The target was an MmcQ/YjbR family DNA-binding protein from Weissella.

Target sequence: MNKTDKLQPLQEMAIAYANSLPGAKAYWRDDWETYYFDIMGKMFGIVHDNVITLKNDPYINTELREQFPFIIPGYHMNKQHWNSIVVDKNEFPDDGVKKLIHDSYDLVVKNMSKKQQAELQLRIDLGQL

Starting minibinder sequence: DEEYEALLSPEGFKAFKGKIIGVLDLLDDDESVLDGFSPETQAAFEEFREIVNANPKATISQVRKLLEKLGLLKALYELMKKYIDQ

Predicted starting complex, target first:
């Protein structure tokens, strides 16, 4: 049984999109049995089982859960800051899920130290040369 | 506490891996969650966080051993109950 045998198409899209964001990596951790969305050593998402778990503003997280039954409090995470998309019940188009992934990335980057943000920007600039 | 006792064993600790991810993220997000602990425990968590962040391939077993070495297993359980299990 390998890491890719358990992924649904929405999860594969989410992993690929997260991995494409500037300075980000999305990778499998064997011992933790989870995909991590990583930016500068900080987590902005995880993919496991039947969920995609992402960070957002607590007010937005509450609004999303009130509007969409397939959005639940972040599975095993701080429920103010994390929501989970229930993958097999998801009704968002791919672009809607991508927006939530990008929002999570932006939030985590915004909350980094100024030194870390400057280092990230340098990495992005150098990669574009 | 039966749940805490499970956390103490290597086999039982693995059952908490999802919640351990949540606690590790909590420590990176909001240091104020540590305000109720002694200065010594807060310093131990800072050391723990630095080591884990420098070793992104750390296994569950390595994380447990580090928590045990730093005397943090009970404090980690308290964070899990307060912030993750809510």

All structures and outcomes described here were predicted by computation, and none was measured in an experiment.

The first mutant changed P to D at position 10, in helix 2 of the binder, where the proline had no stable contact with the target. Predicted binding was essentially unchanged. The aspartate did not engage the target either, which suggested that its charge lay too far from the interface to matter. The starting design remained the baseline, the best design so far and the one on which the next mutant was built.

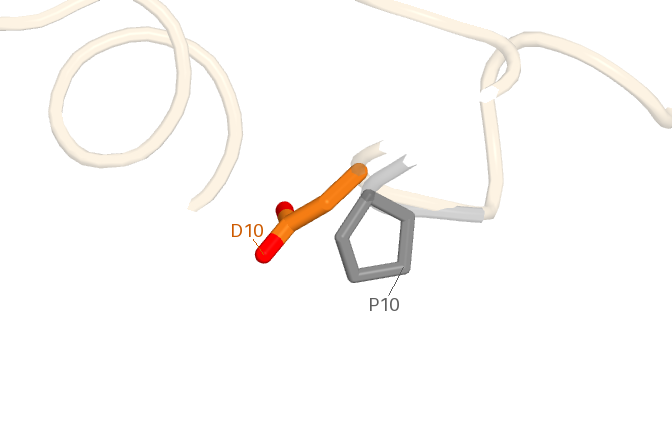
P to D at binder position 10, with the old side chain gray and the new one orange; target residues, blue in the close-ups, were too distant to be drawn here. Only one of the repeated predictions is pictured each time, with dashes for its possible hydrogen bonds; the text follows the consensus of the predictions, so the two can differ.

G was changed to L at position 18, in helix 2, where the glycine only grazed target H76. The modelled interaction got stronger, and this mutant became the baseline. L18 packed against target H48 and H76. The leucine probably filled space that glycine had left empty, laying nonpolar surface against the histidine rings, and may also have steadied the helix.

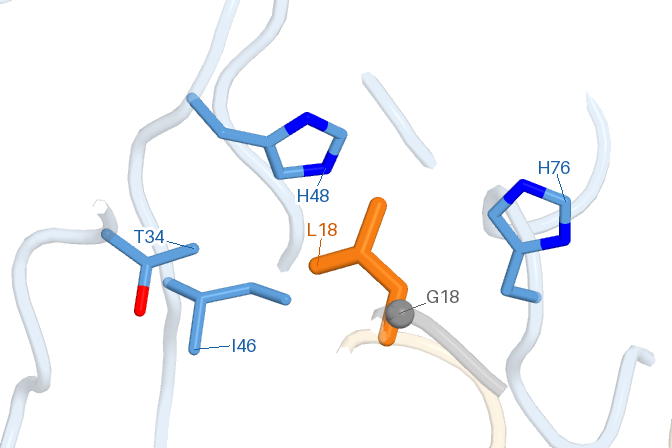
G to L at binder position 18, with target T34, I46, H48 and H76.

At the binder's C terminus, Q was changed to F at position 86, a loop residue in marginal contact with target K79. The mutant performed about as well as the baseline in silico and was not kept. F86 merely brushed target H76, and a backbone hydrogen bond between binder I84 and target K79 disappeared. The aromatic ring apparently found nowhere to bury itself.

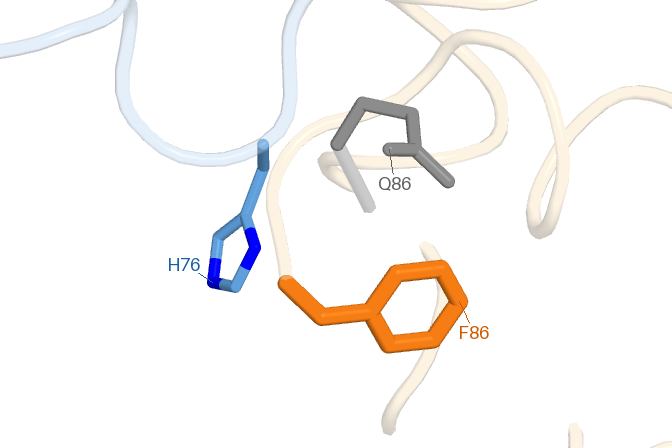
Q to F at binder position 86, with target H76 and the old binder superposed on the new pose.

Nearby, in helix 6, I was changed to M at position 84. The isoleucine lay against target H76 and M77 and made the backbone hydrogen bond to K79. Expected affinity stayed much the same, so I84 was retained. Of these contacts, M84 kept only the one with M77, while binder L18 gained packing against target Y75. The gain and losses may have offset each other.

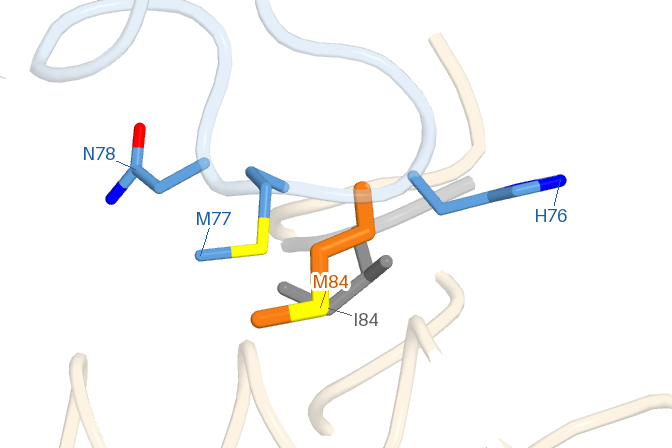
I to M at binder position 84, with target H76, M77 and N78.

The next mutation was I to L at position 21, in helix 2, where the isoleucine rested on target W32 and M43. This mutant was predicted to bind more tightly and became the baseline. L21 kept those partners and also reached target Y36. Elsewhere, binder L18 gained packing against target T34, and binder D28 formed a salt bridge with target K42. Since the two side chains are isomers, the benefit probably came from shape, with leucine's more distal branch fitting better among the aromatic rings and the methionine.

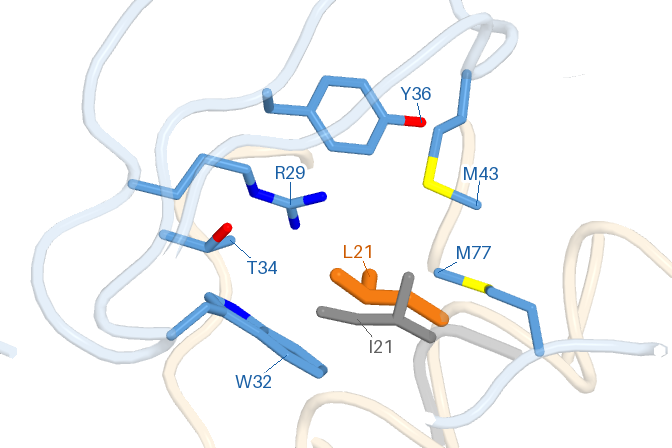
I to L at binder position 21, with target W32, Y36 and M43 among its neighbours.

In helix 5, I was changed to Y at position 60. The isoleucine packed against target D31 and W32 and made a backbone hydrogen bond to D31. The modelled interaction was about as strong as before, and the baseline stood. Y60 reproduced these contacts, while binder K14 packed against target M1 and hydrogen-bonded to its backbone, and binder K17 hydrogen-bonded to the backbone of target D31. The site seemed to tolerate a large ring, though the added contacts brought no evident benefit.

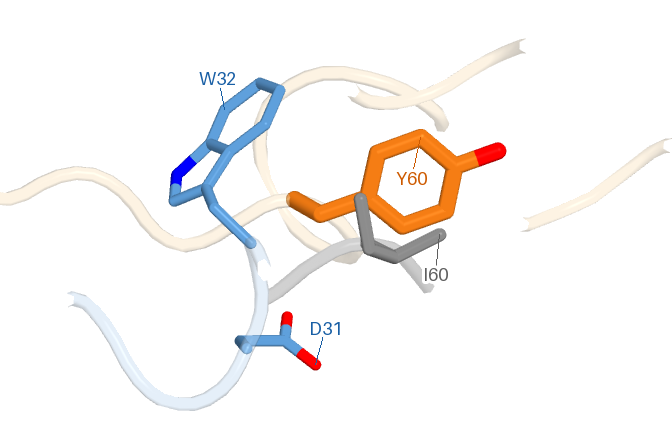
I to Y at binder position 60, with target D31 and W32.

One turn along the same helix, V was changed to L at position 63, where the valine sat against target W32. The mutation was predicted to impair binding and was dropped. L63 still touched W32, but binder A58 lost its backbone hydrogen bond to that residue, and binder L21 and T59 lost their packing against target Y36 and D31, respectively. The larger side chain may have nudged the binder out of its close fit around the tryptophan.

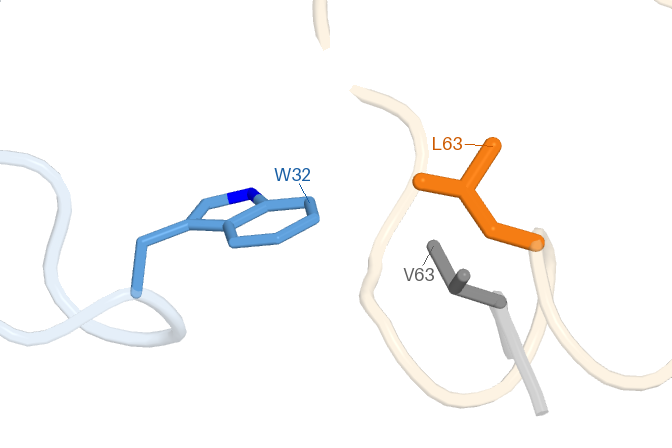
V to L at binder position 63, with target W32.

Another mutant changed V to I at position 63, adding a carbon to the side chain facing target W32 while preserving its beta branch. It underperformed the baseline in silico, and valine stayed. I63 maintained the W32 contact, but binder L18 came away from target T34, as did binder L21 from target Y36. Valine's branching was thus insufficient by itself, and added volume was the likelier problem.

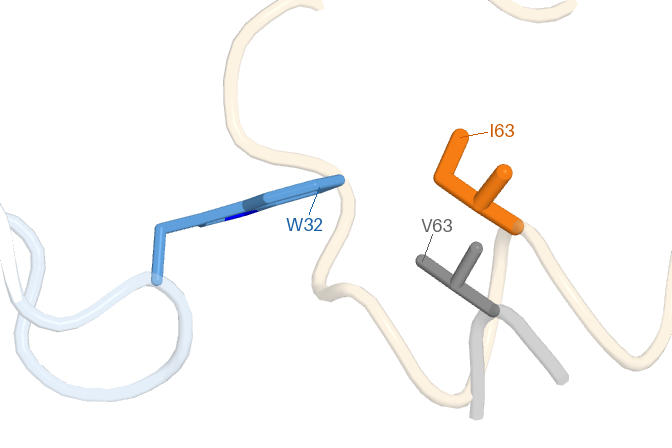
V to I at binder position 63, with target W32.

In helix 2, G was changed to W at position 22, where the glycine lightly touched target H76 and M77. The modelled interaction got much weaker, and the mutant was discarded. W22 packed against target M43, I46, T53, Y75 and W82, but binder L18, L21 and I84 lost contact with target T34, Y36 and H76, respectively. The indole probably acted as a wedge where glycine had let the helix approach closely, making its own contacts at the expense of the surrounding fit.

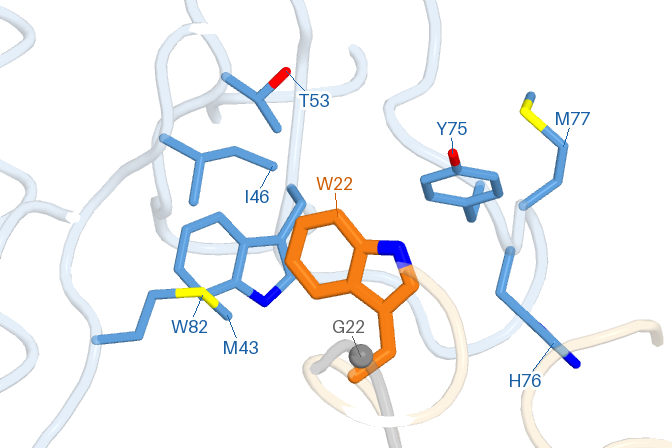
G to W at binder position 22, with target M43, I46, T53, Y75, H76, M77 and W82.

A loop mutant changed A to T at position 58, where the alanine made a backbone hydrogen bond to target W32. There was no appreciable change in predicted binding, and alanine was kept. T58 preserved that bond and added a backbone hydrogen bond to target R29, while binder L21 lost its packing against target Y36. Because this position bonded through the backbone, its side chain may have mattered little.

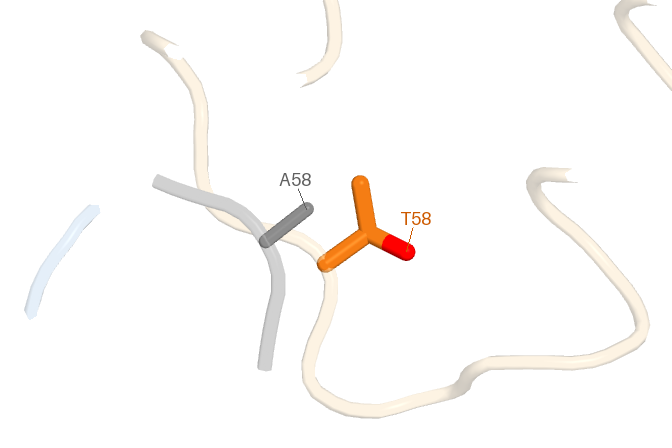
A to T at binder position 58, with no target residue near enough to be drawn.

K was changed to E at position 17, in helix 2. The lysine lay along target W32 and E33 and formed a salt bridge with E33. This charge reversal was expected to reduce affinity and was not carried forward. E17 retained the packing but placed its negative charge beside that of E33. Binder K14 gained a salt bridge to E33 and a hydrogen bond to the backbone of target D31, apparently too little to make up for turning an attraction into a repulsion.

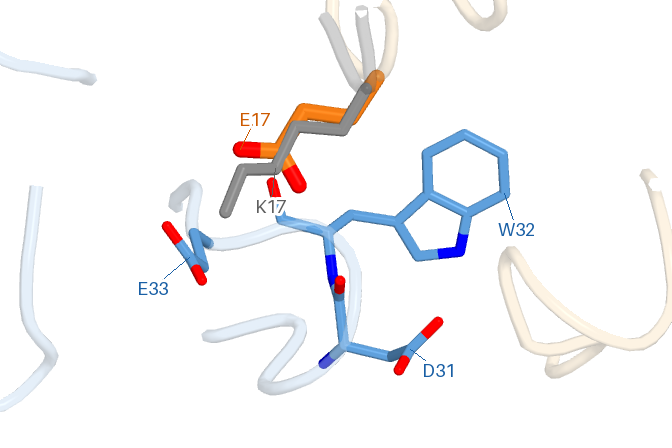
K to E at binder position 17, with target D31, W32 and E33.

V was then changed to M at position 63, exchanging the valine against target W32 for a flexible, unbranched side chain. The mutant was predicted to bind more weakly, leaving the baseline in place. M63 still met W32, but binder T59 no longer packed against target D31. Leucine, isoleucine and methionine differ in shape but are all larger than valine, so limited room was the simplest explanation for all three.

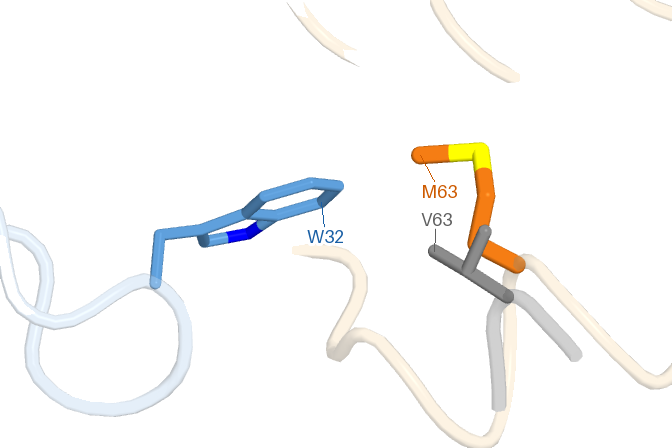
V to M at binder position 63, with target W32.

L was changed to R at position 21, where the leucine sat among target W32, Y36 and M43. The mutation was predicted to impair binding severely and was rejected. R21 packed against the same residues but brought its positive charge close to target R29. Binder L18 lost contact with target T34, and binder A58 lost its backbone hydrogen bond to target W32. Repulsion and the cost of burying a charge in a largely nonpolar site probably both contributed.

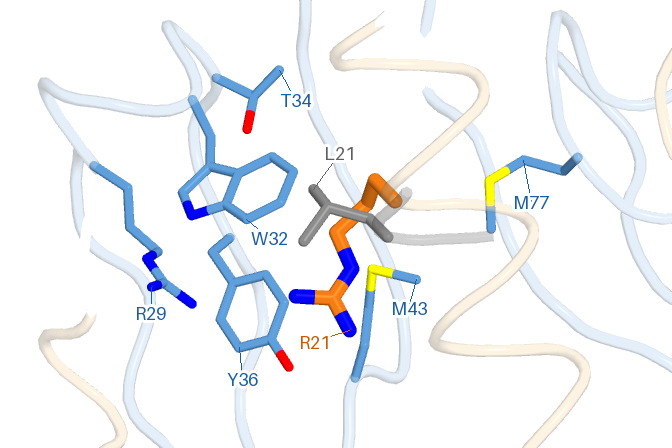
L to R at binder position 21, with target R29, W32, Y36 and M43 among its neighbours.

The same leucine, in contact with target W32, Y36 and M43, was next replaced by a small polar residue, L to S at position 21. This mutant underperformed by a wide margin in silico, so leucine remained. S21 touched Y36 and hydrogen-bonded to it but reached neither W32 nor M43. A hydrogen bond appeared to be a poor substitute for filling this hydrophobic site.

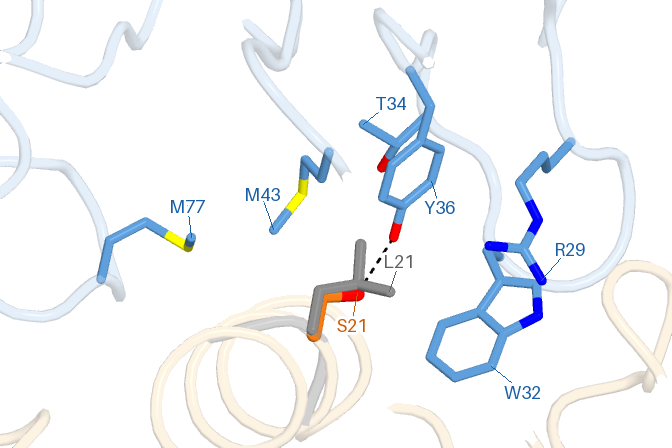
L to S at binder position 21, with target W32, Y36 and M43 among its neighbours.

I was changed to V at position 60, where the isoleucine lay against target D31 and W32 with a backbone hydrogen bond to D31. The mutation was expected to enhance affinity and joined the baseline. V60 made the same contacts as isoleucine, so these did not explain the gain. A subtle improvement in fit was possible, but size alone was an unlikely reason, since the much larger tyrosine had been tolerated.

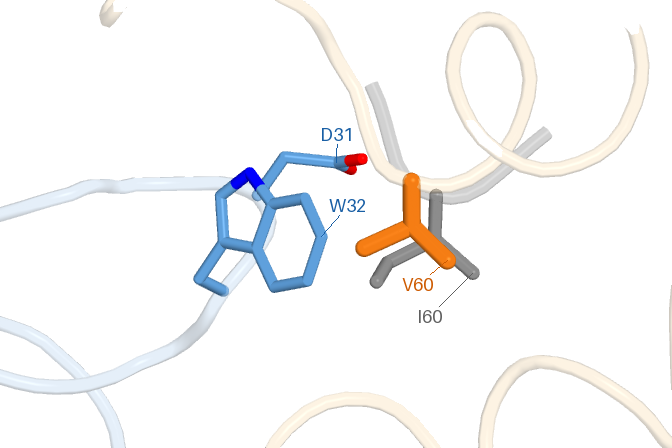
I to V at binder position 60, with target D31 and W32.

In helix 2, D was changed to Y at position 28, where the aspartate formed a salt bridge with target K42. The modelled interaction got weaker, and aspartate was retained. Y28 only skimmed K42, and binder L21 lost its packing against target Y36. The neutral ring probably gave up a useful charge pair without finding a surface to cover in return.

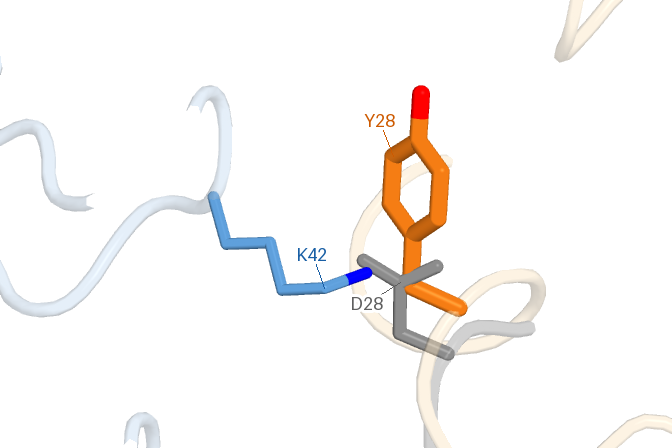
D to Y at binder position 28, with target K42.

At the adjacent site, D was changed to T at position 29, replacing an aspartate that formed a salt bridge with target K55. The mutant outperformed the baseline in silico and replaced it. T29 hydrogen-bonded to K55 and packed against target H81, while binder A58 and Y83 gained backbone hydrogen bonds to target R29 and N78, respectively. Threonine may have suited this mixed surface because its hydroxyl could satisfy the lysine while its methyl group offered packing to the histidine.

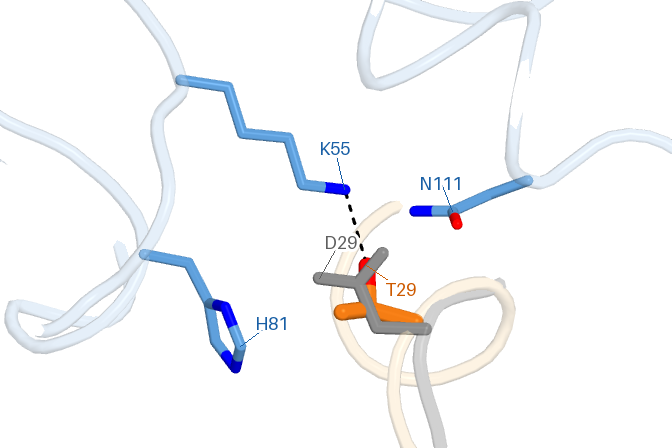
D to T at binder position 29, with target K55, H81 and N111.

That mutant was the best design overall, combining G to L at position 18, I to L at position 21, D to T at position 29 and I to V at position 60. It was predicted to bind far more tightly than the starting design, and its interface was modelled with confidence.

Final sequence: DEEYEALLSPEGFKAFKLKILGVLDLLDTDESVLDGFSPETQAAFEEFREIVNANPKATVSQVRKLLEKLGLLKALYELMKKYIDQ

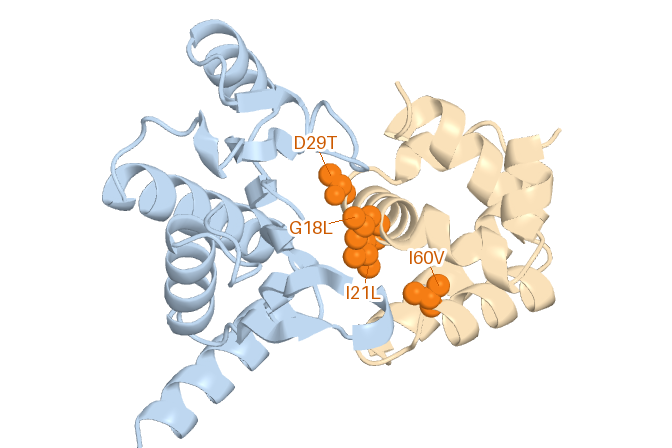
The whole final complex, with the target pale blue, the binder pale orange and the side chains that differ from the start shown as orange spheres.

Taken together, the predictions favored a binder that fitted closely around target W32, using K17, I20 and L21 from helix 2 and V60 and V63 from helix 5. Leucine was preferred at position 21, against target W32, Y36 and M43, and at position 18, against target T34, H48 and H76. Valine was the best residue tried at positions 60 and 63. Around this nonpolar core, the predictions favored a positive residue at position 17 for target E33, a negative one at position 28 for target K42, and threonine at position 29 for target K55 and H81. Binder D25, which was never mutated, bonded to target K55 and W82. Backbone hydrogen bonds from binder positions 56, 58, 60, 83 and 84 also supported the interface, as did nonpolar packing of position 84 against target H76 and M77.

The predictions disfavored side chains larger than valine at position 63, a bulky ring in place of G22, a positive or small polar residue at position 21, a negative charge at position 17, and an aromatic replacement for D28. New contacts alone did not ensure tighter predicted binding, particularly when they displaced existing packing.